# Mutating a nanobody against a Rhizobium phosphatase

Our target is a TIGR01244 family phosphatase from Rhizobium: MHRILPPKEPQMSIRSIDPSFHVTSQIKPSQLREIAELGFKTVICMRPDKEGFLQPSFEEVEEAARGAGLEAHYLPVIPGSISFDQARQLKELLANQSGPILAYCASGMRCVAAYDLAKRA

Our starting nanobody, numbered sequentially along its chain, is: DVQLVESGGGLVQPGGSLRLSCAYSGSISYLFSMDWYRQAPGKERELVAGIDFMVVLGADSTNYADSVKGRFTISRDSAKNTVYLQMNSLKPEDTAVYYCNAEAVAGGKEGSYWGQGTQVTVSS

Predicted complex (target, then binder):
């Protein structure tokens, strides 16, 4: 009797907003090597530290990103409360990156809302 | 600003089929997901089936509650701005009000939107 392993899902639920900007839900430091292998050059954390139970801190993600050769940026956004200054900061990050960006928050929705506003800023 | 309108509910015998529709409209910048929930009298609202749009590799991802796997199928027709729930082999336990839910960005703001619901009754 042959044992068949279930098919693996893609490891993260990454949504491609456009070729340069992708979003996902909360990531773990252990995933940063895989993120680099997928071809991302930059990770943007849009989730404030200590927002969720057992949430990895930005500092933990940043350390893992550095170890994987990725840039990491902290741009925390409170849900439903994206400011013009935050949109402008995101726009500047988008303009200054040479490769595809993966942004995350709790679910990725905040990142998309911020991106939408940044494109119009 | 997002509107969801469910239709297709009704009375059906056990073993029968129904197809629910959820038509969505409004100024949507990004649509993350469309889900079907149901709520029977005296019970909590529960997730039945969902579609997450445009996940890795550009394909939609579907999920189902264990109680409906193999009987219900969620699908979409983006040309018609509509999500469907095909319900086969219906059981009395499927009797509930069915609600559709969208997680979307509209007007620069993330939000969760709900329809008014459609009644499904499975009875002899």
């Amino acid at each position: 009797m042959h044992r068949i392993l279930p098919p693996k899902e893609p490891q993260m639920s990454i949504r491609s907003i456009d070729p340069s900007f992708h979003v996902t839900s909360q990531i773990k430091p252990s995933q940063l090597r895989e993120i680099a292998e997928l071809g991302f050059k930059t990770v943007i954390c849009m989730r404030p530290d200590k927002e969720g139970f057992l949430q990895p801190s930005f500092e933990e993600v940043e350390e893992a990103a550095r170890g994987a050769g990725l840039e990491a940026h902290y741009l925390p956004v409170i849900p439903g409360s994206i400011s013009f200054d935050q949109a402008r900061q995101l726009k500047e990050l988008l303009a200054n990156q040479s490769g595809p960006i993966l942004a995350y928050c709790a679910s990725g929705m905040r990142c998309v809302a911020a991106y939408d506003l940044a494109k119009r800023a | 600003d997002v509107q969801l309108v469910e239709s297709g509910g009704g009375l059906v015998q056990p073993g029968g089929s129904l197809r629910l529709s959820c038509a969505y409209s409004g100024s949507i910048s990004y649509l993350f997901s469309m889900d079907w929930y149901r709520q029977a009298p005296g019970k909590e609202r529960e997730l039945v089936a969902g579609i997450d749009f445009m996940v890795v590799l550009g394909a939609d991802s579907t999920n189902y509650a264990d109680s409906v796997k193999g009987r219900f199928t969620i699908s979409r027709d983006s040309a018609k701005n509509t999500v469907y729930l095909q319900m086969n082999s219906l059981k009395p336990e499927d009797t509930a009000v069915y609600y559709c839910n969208a997680e979307a960005v509209a007007g620069g703001k993330e939000g969760s939107y709900w329809g008014q619901g459609t009644q499904v009754t499975v009875s002899s």

Every structure and binding effect here comes from computer prediction, not laboratory measurement.

## Serine 29 to phenylalanine, leucine 57 to isoleucine

We begin in CDR1 and CDR2, with no old contacts to inspect because the starting binder cannot be placed reliably. The mutant is predicted to outbind it and becomes our working design.

Its Phe29 rests against target Ile17, Val112, Tyr115 and Asp116, while Ile57 finds no consistent partner. The ring plausibly covers a largely hydrophobic patch, though we cannot separate the two mutations.

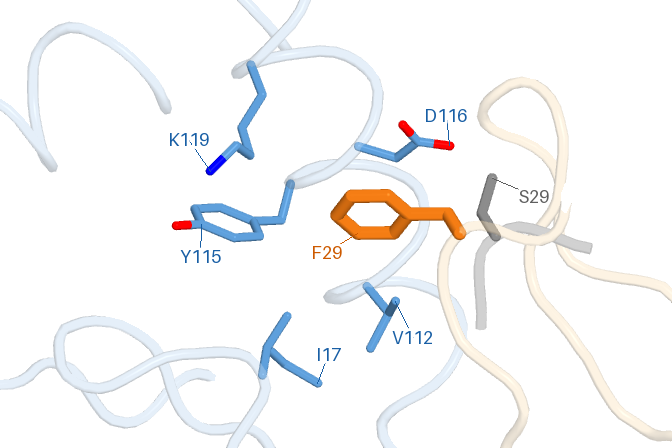
Serine 29 to phenylalanine, with the old side chain gray, the new one orange, and target residues including Ile17, Val112 and Tyr115 blue. The close-ups each come from a single predicted structure, whose polar contacts are dashed; the description keeps to bonds found in a majority of the models.

## Phenylalanine 29 to serine, glutamate 110 to tyrosine

Now we remove that ring and replace Glu110, which touches target Met109 and hydrogen-bonds to the target's Arg110 backbone. Against the working design, the predicted outcome is a large loss.

No dependable pose remains. That fits a role for Phe29, although the tyrosine may contribute.

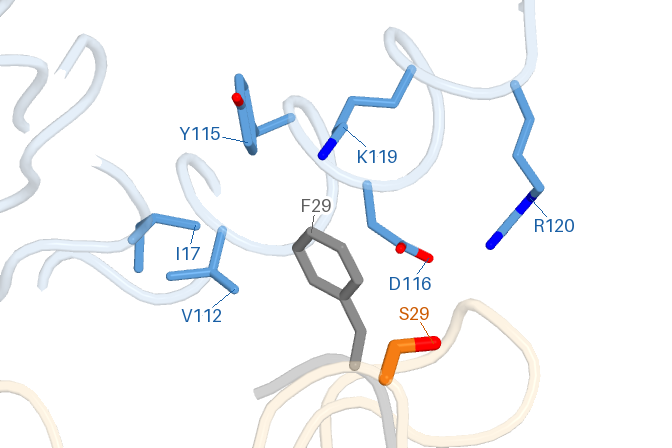
Phenylalanine 29 to serine, beside target Ile17, Val112 and Tyr115.

## Methionine 54 to glycine, alanine 106 to serine

Both old residues are marginal: Met54 grazes target Arg15, and Ala106 grazes target Asp116. Replacing them produces much tighter predicted binding, so we keep both mutations.

Ser106 stays marginal, but Gly54 and the binder's Tyr30 now hydrogen-bond to the backbone of target Ser16. Glycine, having no side chain, may let the binder settle against this strand.

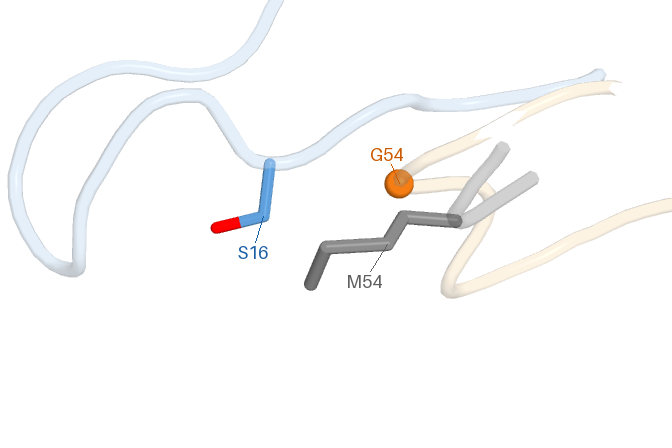
Methionine 54 to glycine, beside target Ser16.

## Phenylalanine 32 to tryptophan, isoleucine 51 to tyrosine

Phe32 contacts target Arg15, Gly108, Met109 and Val112, and its backbone hydrogen-bonds to that arginine. Ile51 has no regular partner. If these mutations go ahead, the working design is expected to be outperformed, and we carry both forward.

Trp32 keeps those contacts and adds target Val23 and Ser107, while the binder's Val105 reaches target Met109. Tyr51 makes no lasting contact, so the likelier explanation is that the larger ring at 32 fills its site better.

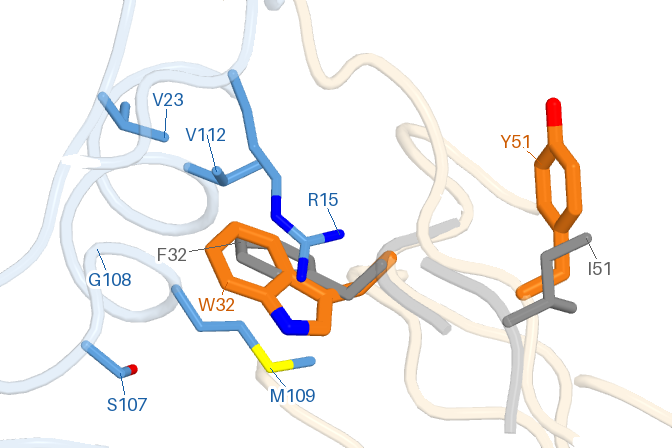
Phenylalanine 32 to tryptophan and isoleucine 51 to tyrosine, with target Arg15, Val23, Ser107 and Met109.

## Valine 56 to threonine, glycine 58 to alanine

Val56 lies against target Ile14 and Ser16, pairing backbones with Ile14. Gly58 skims target Met12 and Ser13. For this mutant, modelled association is disfavored relative to the working design.

Thr56 trades packing against Ile14 for another hydrogen bond, Ala58 meets target Gln11, and the binder's Ile57 loses a backbone bond it has by now formed with Ile14. Disturbed strand pairing may explain the cost.

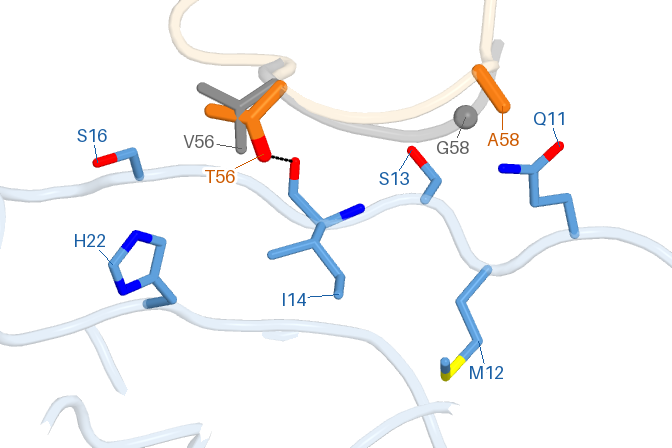
Valine 56 to threonine and glycine 58 to alanine, with target Gln11, Ile14 and Ser16.

## Phenylalanine 29 to leucine, tyrosine 30 to isoleucine

Here two aromatics become aliphatic. Phe29 covers its patch, now including target Lys119, and Tyr30 touches target Ile17 and Val112 while bonding to Ser16. The mutant is predicted to underperform the working design by a wide margin.

Its placement becomes uncertain, suggesting that hydrophobicity alone cannot replace this pair of rings.

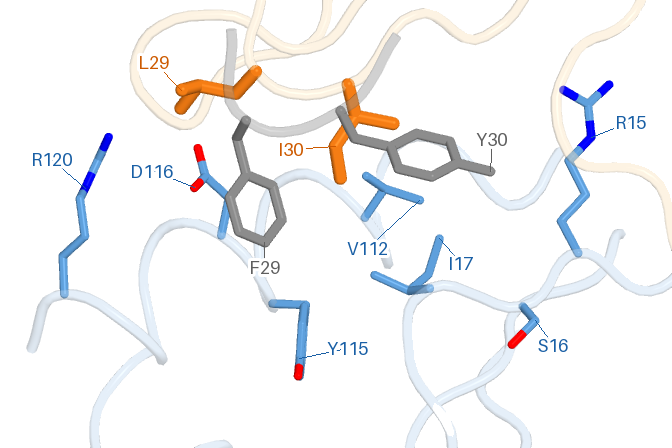
Phenylalanine 29 to leucine and tyrosine 30 to isoleucine, near target Ser16, Ile17 and Val112.

## Glycine 107 to arginine, glycine 111 to leucine

Over in CDR3, Gly107 brushes target Asp116, Leu117 and Arg120, and Gly111 brushes target Met109. The computed outcome is about a wash, so the working design stays.

Arg107 bonds to Asp116 through its backbone, and Leu111 remains peripheral. The binder's Glu103 and Glu110 lose packing against target Met109 and Arg110, respectively, perhaps cancelling the gain.

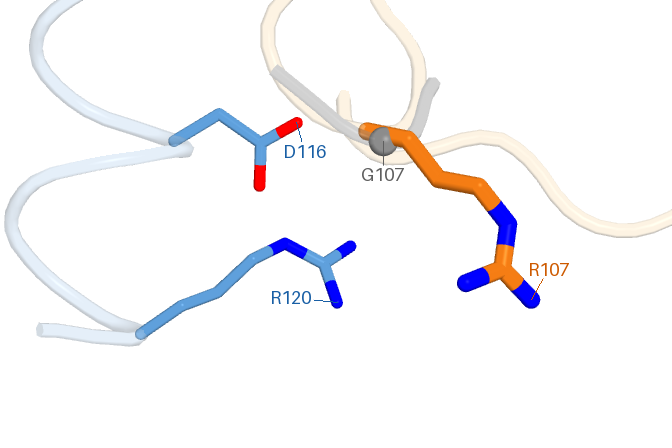
Glycine 107 to arginine, near target Asp116 and Arg120.

## Valine 55 to tryptophan, glutamate 110 to methionine

Val55 only just reaches target Ser13, Ile14 and Arg15, while Glu110 leans on target Met109 and Arg110. These mutations produce looser predicted binding than the working design.

Trp55 packs against that same stretch and Met110 keeps the glutamate's partners, but the binder's Glu103 leaves Met109. The contacts offer no clear explanation.

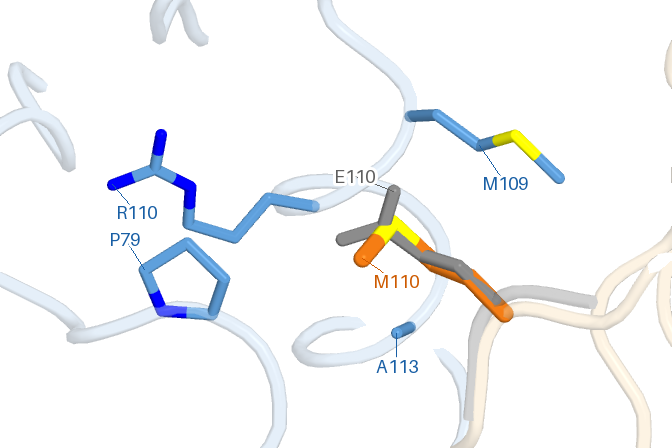
Glutamate 110 to methionine, beside target Met109 and Arg110.

## Valine 56 to serine, glutamate 103 to valine

Recall that Val56 pairs with target Ile14 and Glu103 touches target Met109. If we make these mutations, the working design is expected to remain the better binder.

Val103 retains its contact, but Ser56 hardly reaches Ile14, and the binder's Tyr30 loses its bond to target Ser16. As with threonine, a polar side chain seems less suited to position 56.

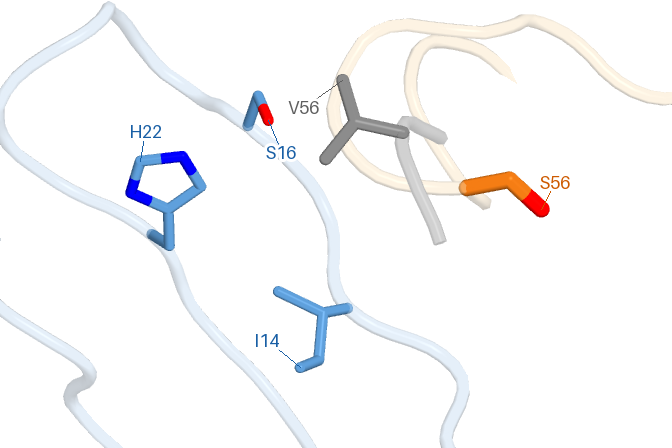
Valine 56 to serine, beside target Ile14, Ser16 and His22.

## Tyrosine 30 to leucine, phenylalanine 53 to leucine

Tyr30 hydrogen-bonds to target Ser16, and Phe53's backbone bonds to target Arg15. With leucine at both positions, predicted association is less favorable than for the working design.

Leu53 preserves its bond. Leu30 still touches target Ile17 and Val112 but loses the Ser16 bond, a plausible cost of removing tyrosine's hydroxyl.

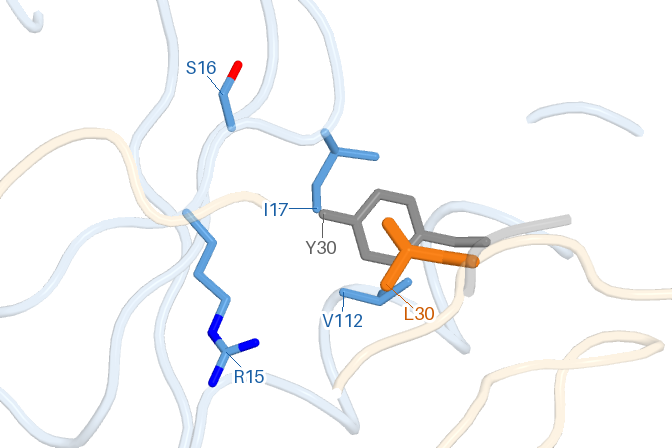
Tyrosine 30 to leucine, near target Ser16, Ile17 and Val112.

## Phenylalanine 29 to leucine, phenylalanine 53 to leucine

Now the same mutation at 53 accompanies one at Phe29, which spans target Ile17 and the helix around Tyr115. This mutant is predicted to fall far short of the working design.

Leu53 again keeps its bond, but Leu29 merely grazes target Asp116 and Arg120. Since the previous mutant shares Leu53, leucine appears costlier at 29 than at 30, probably because it leaves the patch uncovered.

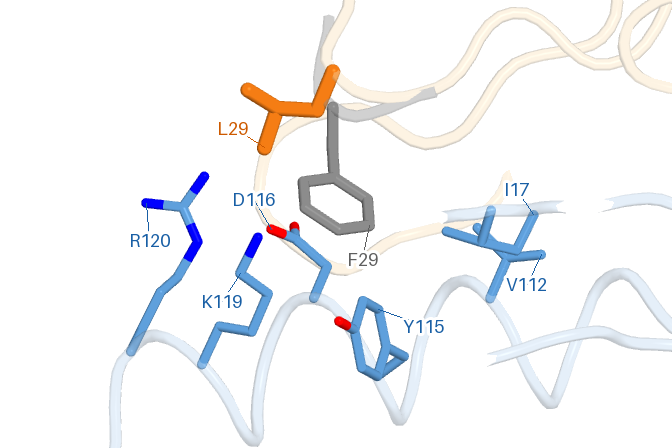
Phenylalanine 29 to leucine, with target Ile17, Tyr115, Asp116 and Arg120.

## Valine 105 to proline, glycine 108 to tyrosine

Val105 sits against target Met109, Val112, Ala113 and Asp116, and the binder's Gly108 backbone bonds to that aspartate. Relative to the working design, the modelled outcome is a large loss.

There is no trustworthy pose to inspect. Adding proline while removing glycine may restrict the shapes CDR3 can take.

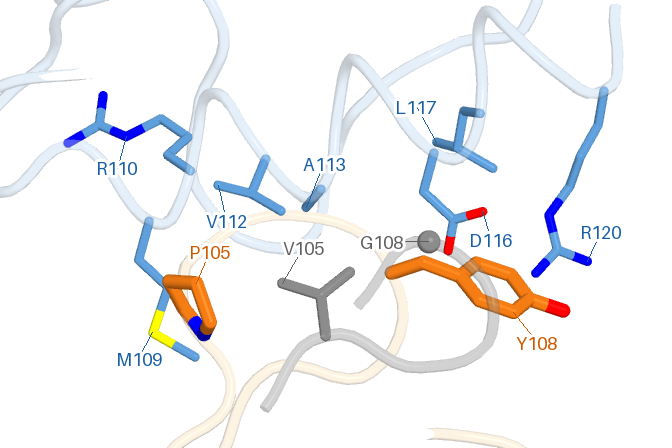
Valine 105 to proline and glycine 108 to tyrosine, laid onto the working design's pose near target Met109, Val112 and Asp116.

## Tryptophan 32 to leucine, glycine 108 to tyrosine

Trp32 occupies the site between target Arg15, Val23 and Met109, while the binder's Gly108 bonds to target Asp116. Mutating them produces much looser computed binding than the working design.

Tyr108 keeps that bond and adds contacts with target Leu117 and Arg120, but Leu32 retains only Met109. The vacated tryptophan site is the likelier cause.

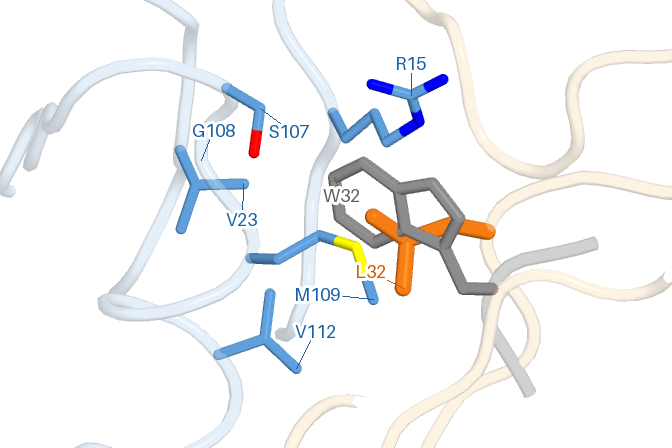
Tryptophan 32 to leucine, among target Arg15, Val23, Met109 and Val112.

## Phenylalanine 29 to lysine, valine 105 to tryptophan

Both old residues press against target Val112 and Asp116. If these mutations go ahead, the working design is predicted to be much the better binder.

The mutant cannot be positioned with confidence. Charge on a hydrophobic patch, crowding against the helix, or both could be responsible.

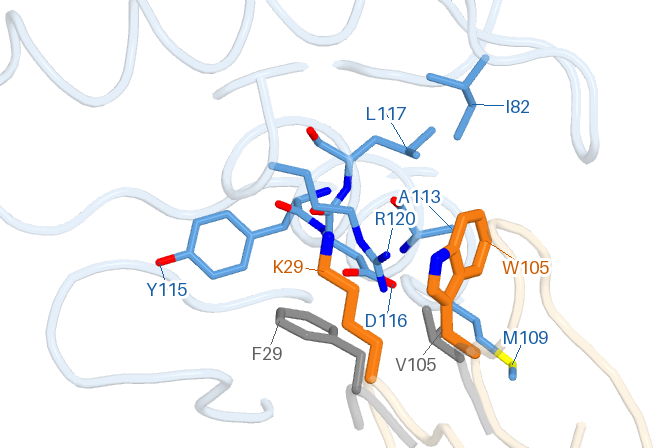
Phenylalanine 29 to lysine and valine 105 to tryptophan, laid onto the working design's pose near target Met109, Tyr115 and Asp116.

## Glycine 54 to leucine, glycine 111 to tyrosine

Gly54 pairs backbones with target Ser16, and Gly111 lightly contacts target Met109. With these larger residues, computed association is disfavored relative to the working design.

Both interactions survive, yet the binder's Phe29 loses target Val112, Tyr115 and Asp116. Bulk at 54 may shift the binder, which would also fit the earlier methionine.

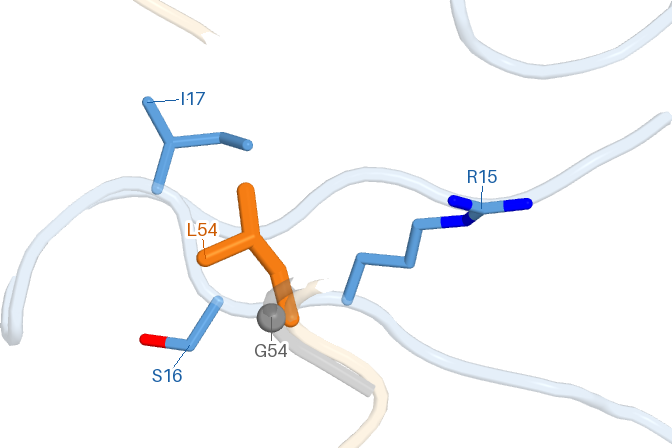
Glycine 54 to leucine, beside target Arg15, Ser16 and Ile17.

## Phenylalanine 29 to serine, glycine 108 to glutamate

The binder's Phe29 and Gly108 both meet target Asp116, through packing and a backbone bond, respectively. The mutant is predicted to bind far less well than the working design.

Ser29 hydrogen-bonds to Asp116 but gives up the ring's packing. Glu108 forms a salt bridge with target Arg120 while sitting close to the negative Asp116. Lost packing and repulsion probably outweigh the new bonds.

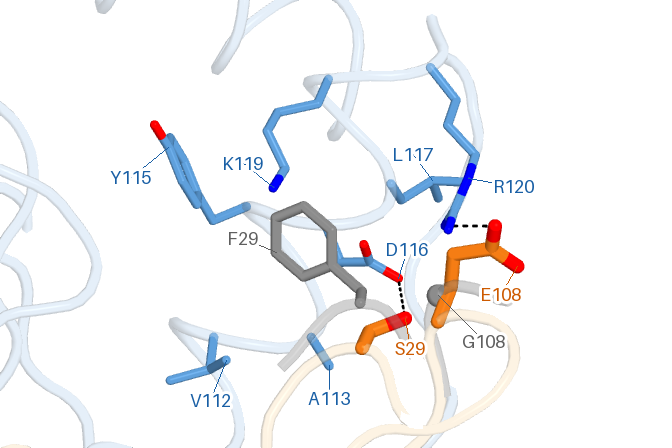
Phenylalanine 29 to serine and glycine 108 to glutamate, near target Tyr115, Asp116 and Arg120.

## What this target wants from a binder

Our best design carries Phe29, Trp32, Tyr51, Gly54, Ile57 and Ser106, with a confidently modelled interface and far better predicted binding than the start: DVQLVESGGGLVQPGGSLRLSCAYSGSIFYLWSMDWYRQAPGKERELVAGYDFGVVIGADSTNYADSVKGRFTISRDSAKNTVYLQMNSLKPEDTAVYYCNAEAVSGGKEGSYWGQGTQVTVSS

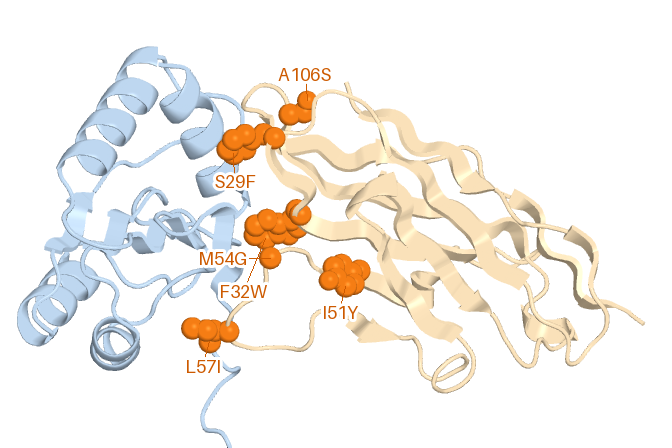
The final complex, with the target pale blue, the binder pale orange, and side chains that differ from the start as orange spheres.

So what do the predictions favor? In CDR1, they favor aromatics bridging the target's strand and helix: phenylalanine at 29, hydrogen-bonding tyrosine at 30 and tryptophan at 32.

In CDR2, they favor backbone pairing with target Ile14 and Ser16, using glycine at 54 and branched hydrophobic residues at 56 and 57. The binder's Asp52, never varied, adds a salt bridge to target Arg15. In CDR3, they favor keeping compact Val105 and flexible Gly108 against the helix, with Glu103 and Glu110 resting on target Met109.

They argue against losing the CDR1 rings, adding bulk at 54, making 56 polar, or putting proline or tryptophan at 105. Because the mutations come in pairs, each single-position preference remains an inference.